The target is the mRNA interferase YoeB from the Parcubacteria group, or possibly one domain of it.

Target sequence: MRIFFTSRFERSFKGLVSQLQQLARMKIDLFRESPFHPTLHTHKLSNSELWAFSVDNKNRVIFRFQKDGEALLINIGDHSIYRKIA

Starting binder sequence: MSLRDLAFELAIKLGKKAADYLPEEATYIIWEKLKEKAAKAKSKEEVLRAYEEVLKEADEAIKKQQQ

Here is the predicted structure of the unmutated complex.
């Protein structure tokens, strides 16, 4: 699957501690190959085209599926990132 | 588009449908089943037939979930 990142995702990712960045890279690699793997807890956000998967118990990636097996990663962080979705 | 690319795109389509209605484990089983069947396919027609077979299973699982 082809993965694209928004500028917001990149800024949020740079703000994460190094250990969490490494974990996020591992989860994104898994998502690229197996987006519905149970450890990701991939789910659609209510009444939205947006989806989320887990990095750990507190941190999520917000994304959307695009055409033909593509995904755009929009933001990463704790529950506060849900409030920043316009 | 290669047979692998077509199979992966159809598996994503099916997984998105399953994830709306089914638990994570059932969604993964459906996604993996299509990938496994499609890996044996020798033509686009065989990939599409595999998709239709697994789609039927997904629809049946969704109906059971709603009972």

All structures and binding outcomes here were predicted by a computer model, and none was measured in an experiment.

The first variant changed the binder's isoleucine 12 to valine, and predicted affinity increased. In helix 1, Ile12 had packed against the target's Pro35 and Phe65. Valine, shorter by one carbon, kept Phe65 and traded Pro35 for the target's Met1 and Asp68. A smaller side chain that was still hydrophobic may have let the helix settle more comfortably against this surface. This variant became the running best.

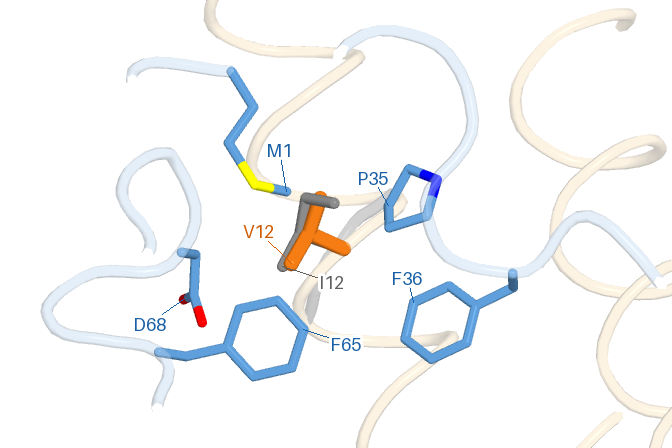
Isoleucine 12 to valine, with the old side chain in gray, the new one in orange, and target residues including Met1, Pro35, Phe65 and Asp68 in blue. In every panel, a dashed line is a polar contact in that particular model; the text goes by what most predictions agree on, which may be fewer bonds.

Mutating the binder's valine 12 to proline was predicted to diminish binding sharply. Valine had rested on the target's Met1, Phe65 and Asp68, but the proline variant could not be placed reliably, so its contacts are unknown. Proline lacks the amide hydrogen needed for helical hydrogen bonding and probably distorted helix 1. Valine stayed.

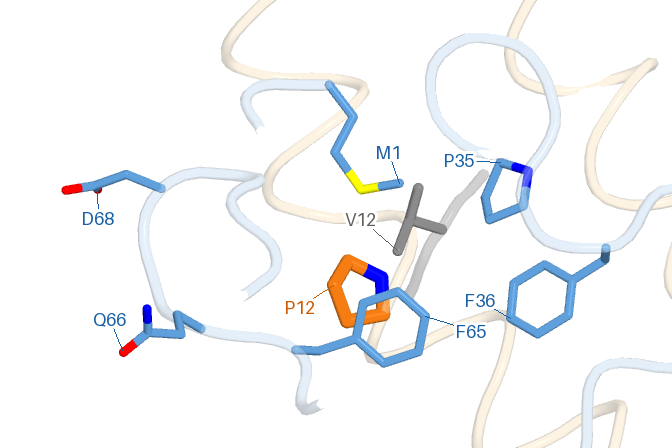
Valine 12 to proline, near the target's Met1, Pro35, Phe65 and Asp68.

Next came tryptophan 31 to phenylalanine in the binder's helix 2, which outperformed the running best in silico. Tryptophan had covered the target's Ser34, Pro35 and Phe36, while the smaller ring lay on just Pro35 and Phe36. Nearby, the binder's Tyr28 reached target Phe36, its Glu32 formed a hydrogen bond to target Ser34, and its Lys35 formed one to the backbone of target Glu33.

Helix 1 paid a price: Val12 lost target Met1, Ala19 lost target Phe36, and Asp20 lost a salt bridge to target Lys44. On balance, removing bulk seems to have let helix 2 fit this target loop more closely. Phe31 joined Val12 in the running best.

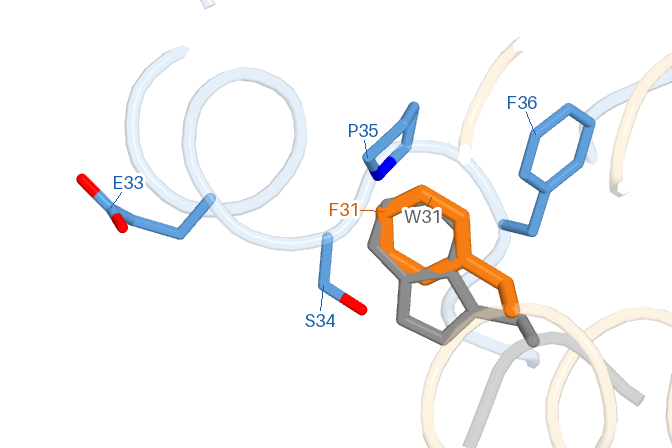
Tryptophan 31 to phenylalanine, beside the target's Glu33, Ser34, Pro35 and Phe36.

With the binder's lysine 16 changed to glutamine, computed binding went down. Both side chains packed from helix 1 against the target's Trp51 and Phe65, so the contacts alone did not explain the difference. Lysine's long hydrocarbon stem and positive tip can both interact well with aromatic rings, and the shorter, neutral glutamine may have been a poorer match. Lysine was kept.

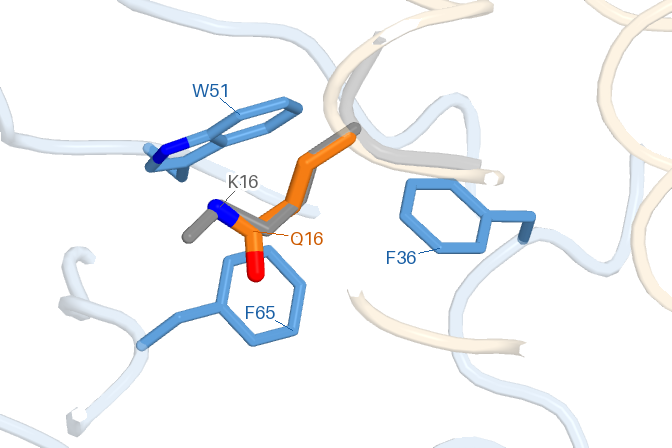
Lysine 16 to glutamine, with the target's Phe36, Trp51 and Phe65.

Predicted affinity decreased steeply when the binder's valine 12 was mutated to methionine. Valine by now packed only on the target's Phe65, whereas methionine also reached its Met1 and Gly69. Touching more residues need not mean fitting better. Together with valine's advantage over isoleucine, this suggested a tight space in which a long side chain disturbs the seating of the helix. The mutation was dropped.

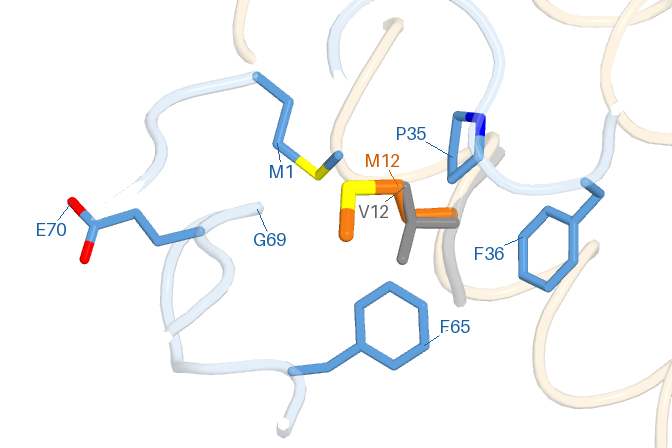
Valine 12 to methionine, among the target's Met1, Phe65 and Gly69.

Changing glutamate 24 to aspartate, in the binder's helix 2, left computed binding about the same. Glutamate had both packed against the target's His41 and hydrogen-bonded to it. The shorter aspartate kept only the hydrogen bond, while the binder's Ala19 regained contact with target Phe36. The packing on His41 was apparently dispensable, and the running best stood.

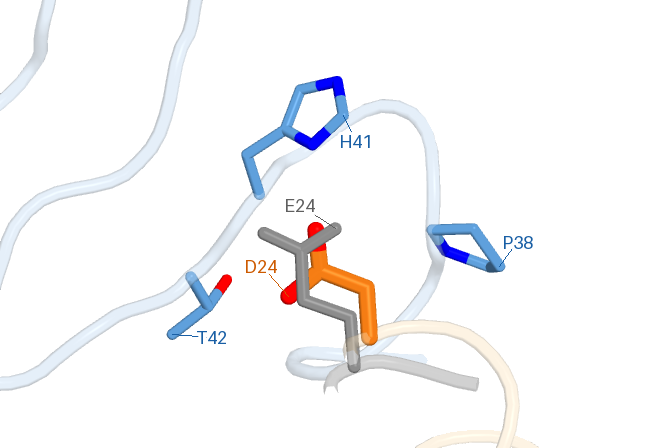
Glutamate 24 to aspartate, near the target's Pro38, His41 and Thr42.

The variant with the binder's glutamate 32 changed to serine underperformed in silico. Glu32, on helix 2, had made a hydrogen bond to the target's Ser34, but serine found no lasting partner on the target. Although serine can form hydrogen bonds too, it was probably too short to span this gap. Glutamate remained.

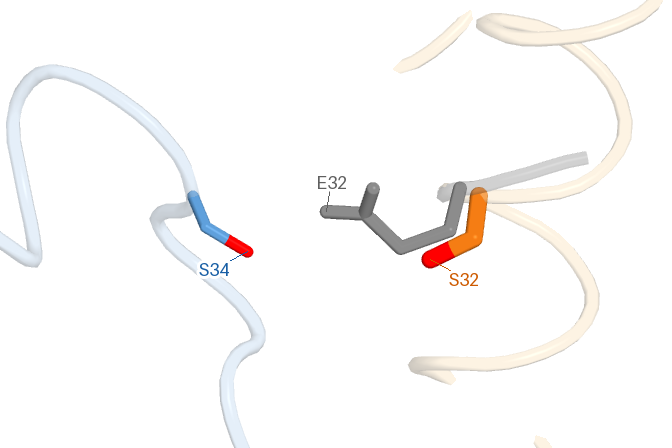
Glutamate 32 to serine, opposite the target's Ser34.

Threonine 27 to methionine, also in the binder's helix 2, was predicted to diminish binding greatly. Either residue packed on the target's Phe36, and the variant even restored the salt bridge between binder Asp20 and target Lys44. Nothing in these contacts accounted for so large a drop. One possibility is that the space beside Phe36 suited a compact side chain and methionine crowded it. Threonine was retained.

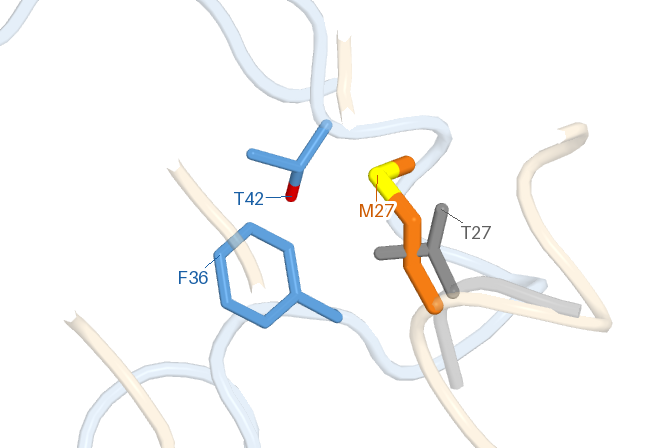
Threonine 27 to methionine, next to the target's Phe36 and Thr42.

When the binder's glutamate 24 was mutated to leucine, predicted affinity was essentially unchanged. Leucine still packed against the target's His41, but its hydrocarbon side chain could not make glutamate's hydrogen bond. Aspartate had kept the bond without the packing and leucine did the reverse, so neither interaction looked essential. The mutation was not adopted.

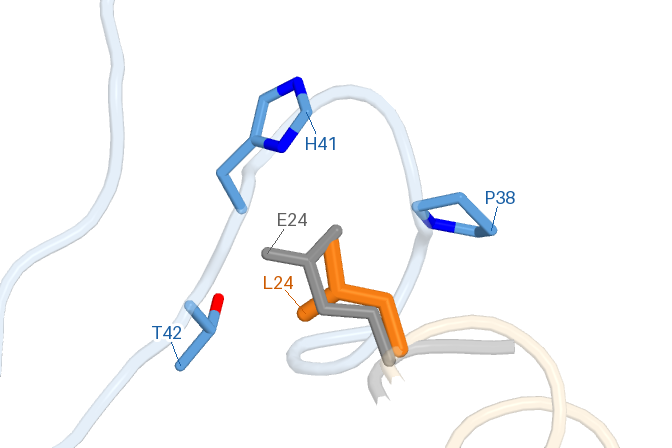
Glutamate 24 to leucine, with the target's Pro38, His41 and Thr42.

A variant carrying glutamate 24 to threonine performed on a par with the running best in silico. Threonine gave up both interactions with the target's His41 and leaned on its Pro38 instead. With acidic, hydrophobic and small polar residues all faring alike, this binder position appeared to contribute little that was specific. Glu24 stayed in place.

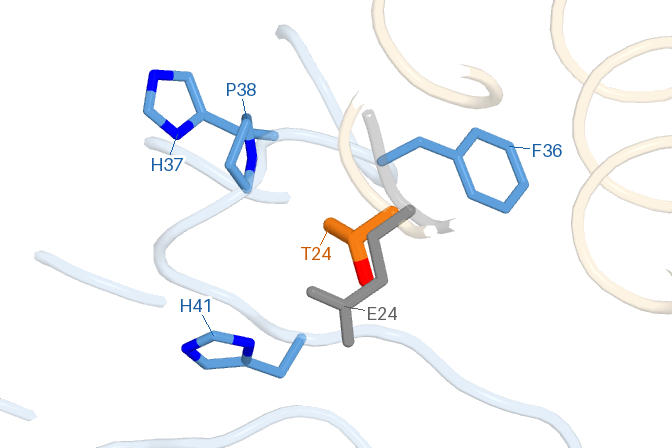
Glutamate 24 to threonine, near the target's His37, Pro38 and His41.

Computed binding went down with the binder's valine 12 changed to serine. The packing on target Phe65 disappeared, and serine only grazed the target's Met1 and Phe36. New salt bridges, from binder Arg4 to target Glu33 and from binder Asp5 to target Arg2, were not enough to compensate. Small size alone evidently did not satisfy position 12, which seemed to need enough nonpolar surface to cover Phe65. Valine was kept.

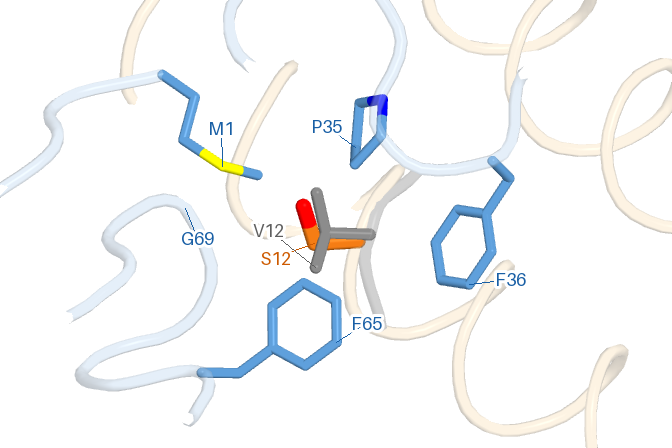
Valine 12 to serine, with the target's Met1, Phe36 and Phe65.

Mutating the binder's phenylalanine 31 to tyrosine caused a large decrease in predicted affinity. The ring still packed on the target's Pro35 and Phe36, although the binder's Phe8 lost contact with target Glu33. Tyrosine differs only by a hydroxyl, which may have been forced into a snug spot with no partner to replace the water it shed. That would fit the earlier preference for phenylalanine over the larger tryptophan. The mutation was discarded.

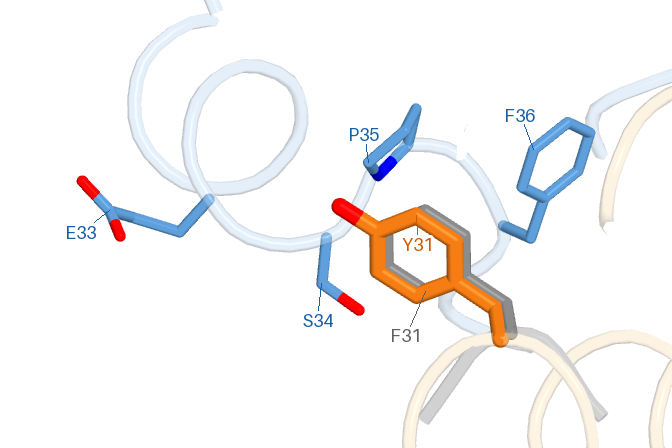
Phenylalanine 31 to tyrosine, against the target's Pro35 and Phe36.

Phenylalanine 8 to tryptophan, in the binder's helix 1, was predicted to boost binding. Phenylalanine had packed on the target's Met1 and Glu33, and tryptophan kept both while extending to its Pro35. The binder's Val12 also gained target Gly69, and its Asp5 formed a salt bridge with target Arg2, though this came with binder Arg4 lying near that same positive charge. Unlike position 31, this site seemed to have room for a broader ring. The new running best carried Trp8, Val12 and Phe31.

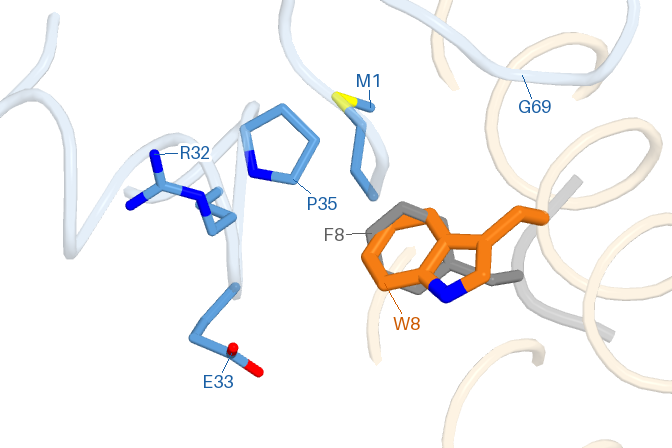
Phenylalanine 8 to tryptophan, among the target's Met1, Glu33, Pro35 and Gly69.

Changing lysine 35 to isoleucine in the binder's helix 2 sent computed binding far down. Lysine had donated a hydrogen bond to the backbone of target Glu33, while isoleucine, shorter and nonpolar, made no persistent contact. In helix 1, Arg4 and Asp5 no longer sat by target Arg2, and Val12 lost target Gly69. The lysine may therefore have helped hold the whole binder in position, and it was retained.

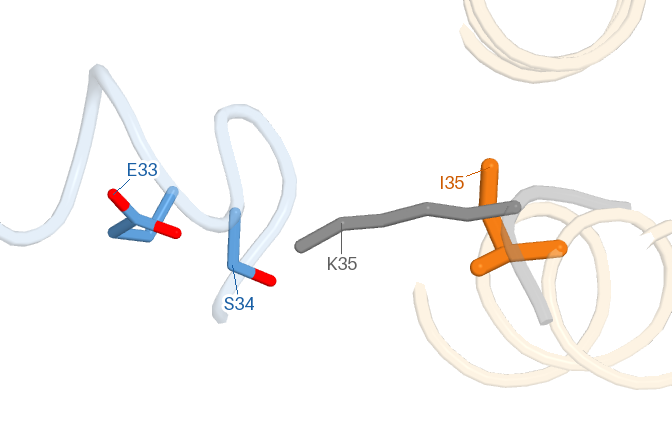
Lysine 35 to isoleucine, near the target's Glu33 and Ser34.

The mutation of glutamate 25 to methionine, in the same binder helix, underperformed in silico. Both residues packed on the target's Pro38, so the local contact offered no explanation. Farther away, target Gly69 touched the binder's Trp8 instead of Val12, and target Arg2 lost both its salt bridge with binder Asp5 and its closeness to binder Arg4. A small shift in the binder's position may have been responsible. Glutamate stayed.

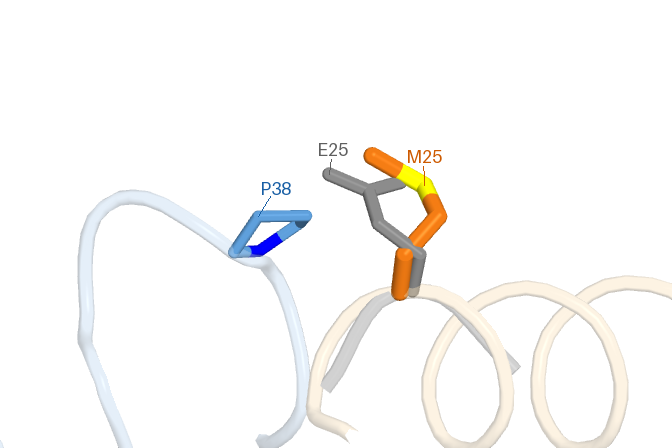
Glutamate 25 to methionine, beside the target's Pro38.

With aspartate 59 changed to glutamate in the binder's helix 3, predicted affinity held level. Neither residue made a sustained contact with the target, and a charge-preserving swap away from the interface would be expected to matter little. The running best was unchanged.

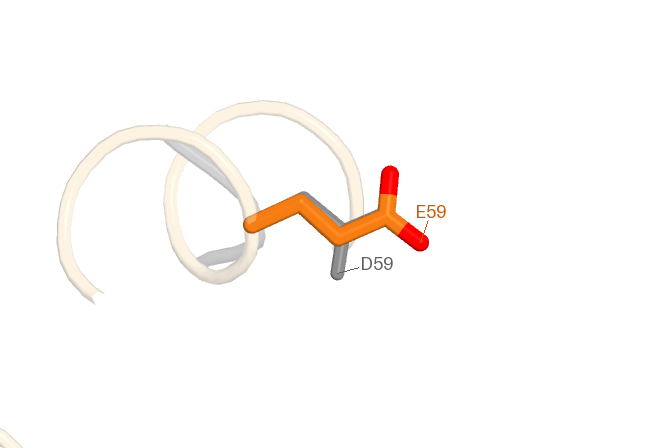
Aspartate 59 to glutamate, with no target residue close enough to be drawn.

Aspartate 20 to glutamate, in the binder's helix 1, was predicted to have little effect on binding. Aspartate had only brushed the target's Lys44, whereas the longer glutamate packed against it and formed a salt bridge. The binder's Ala19 also regained target Phe36, and its Arg4 moved away from target Arg2. These changes looked favorable, but salt bridges exposed to water often yield little net energy, which may have been the case here. The mutation was not carried forward.

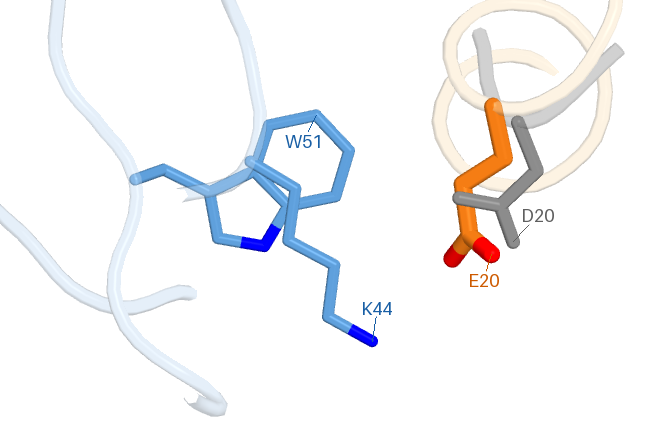
Aspartate 20 to glutamate, with the target's Lys44 and Trp51.

The binder's glutamate 24 was again mutated to aspartate, now alongside Trp8, and computed binding stayed about level. As before, the hydrogen bond to target His41 survived, the packing on it was lost, and binder Ala19 picked up target Phe36. The position seemed just as tolerant in this background, and glutamate remained.

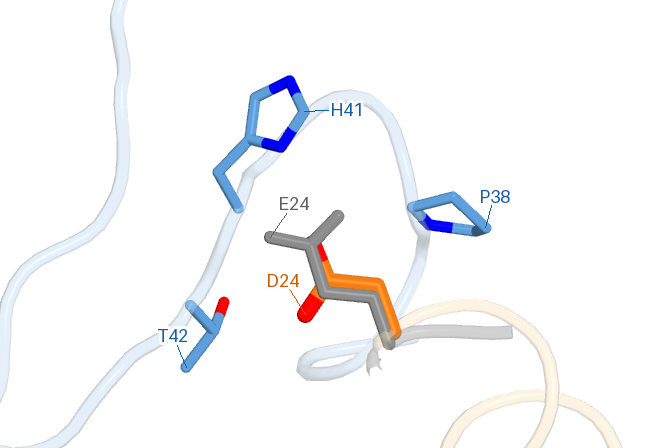
Glutamate 24 to aspartate, beside the target's Pro38, His41 and Thr42.

Phenylalanine 31 to tyrosine was also revisited in the Trp8 binder, and it underperformed badly in silico. Tyrosine kept the packing on target Pro35 and Phe36. The binder's Ala19 gained target Phe36 and its Arg4 left target Arg2, but its Trp8 lost target Pro35. In both backgrounds, then, the added hydroxyl cost position 8 a contact, suggesting that it disturbed how the two aromatic residues shared this target loop. Phenylalanine was kept.

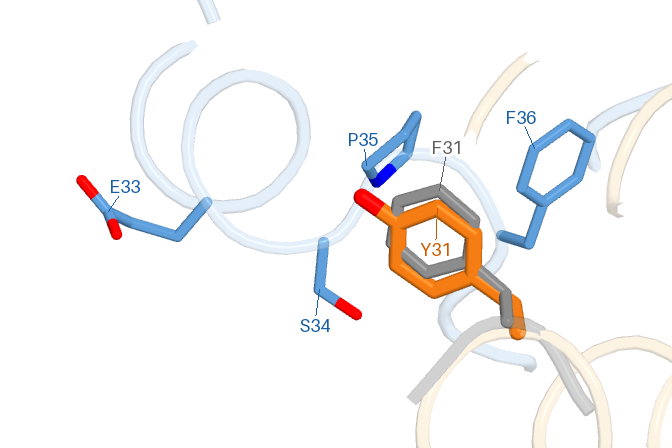
Phenylalanine 31 to tyrosine, near the target's Glu33, Ser34, Pro35 and Phe36.

The best design overall combined isoleucine 12 to valine, tryptophan 31 to phenylalanine and phenylalanine 8 to tryptophan. It far outperformed the starting binder in silico, and its interface was predicted with confidence.

Final binder sequence: MSLRDLAWELAVKLGKKAADYLPEEATYIIFEKLKEKAAKAKSKEEVLRAYEEVLKEADEAIKKQQQ

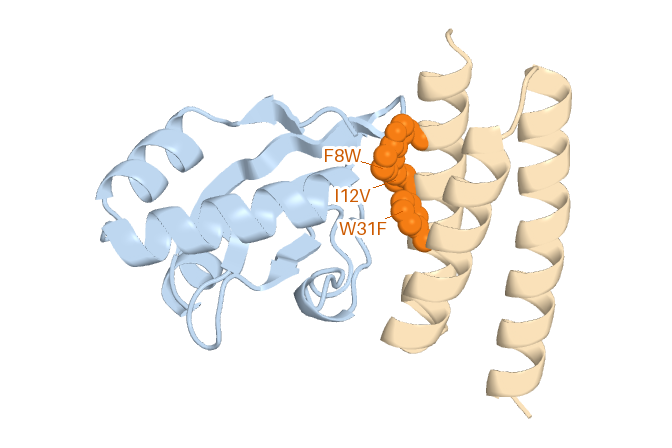
The whole final complex, with the target in pale blue, the binder in pale orange and the side chains that differ from the start as orange spheres.

For this target, the predictions favor a binder whose first two helices fit closely around the stretch from Glu33 to Pro38 and against the strand residues Trp51 and Phe65. On helix 1, they favor a broad aromatic at position 8 to span target Met1, Glu33 and Pro35, a compact hydrophobic residue at 12 against target Phe65, and lysine over glutamine at 16 against target Trp51 and Phe65. On helix 2, they favor compact threonine at 27 beside target Phe36, phenylalanine at 31 on target Pro35 and Phe36, and long polar side chains at 32 and 35 that reach target Ser34 and the Glu33 backbone. Binder Tyr28 also packed on this loop, but was never varied.

The predictions argue against proline, methionine or serine at binder position 12, methionine at 25 or 27, tyrosine or tryptophan at 31, and giving up the hydrogen bonds at 32 and 35. Positions 20, 24 and 59 tolerated the mutations tried without gaining from them. Across the interface, predicted binding appeared to depend more on matching each side chain's size and polarity to its site than on adding contacts.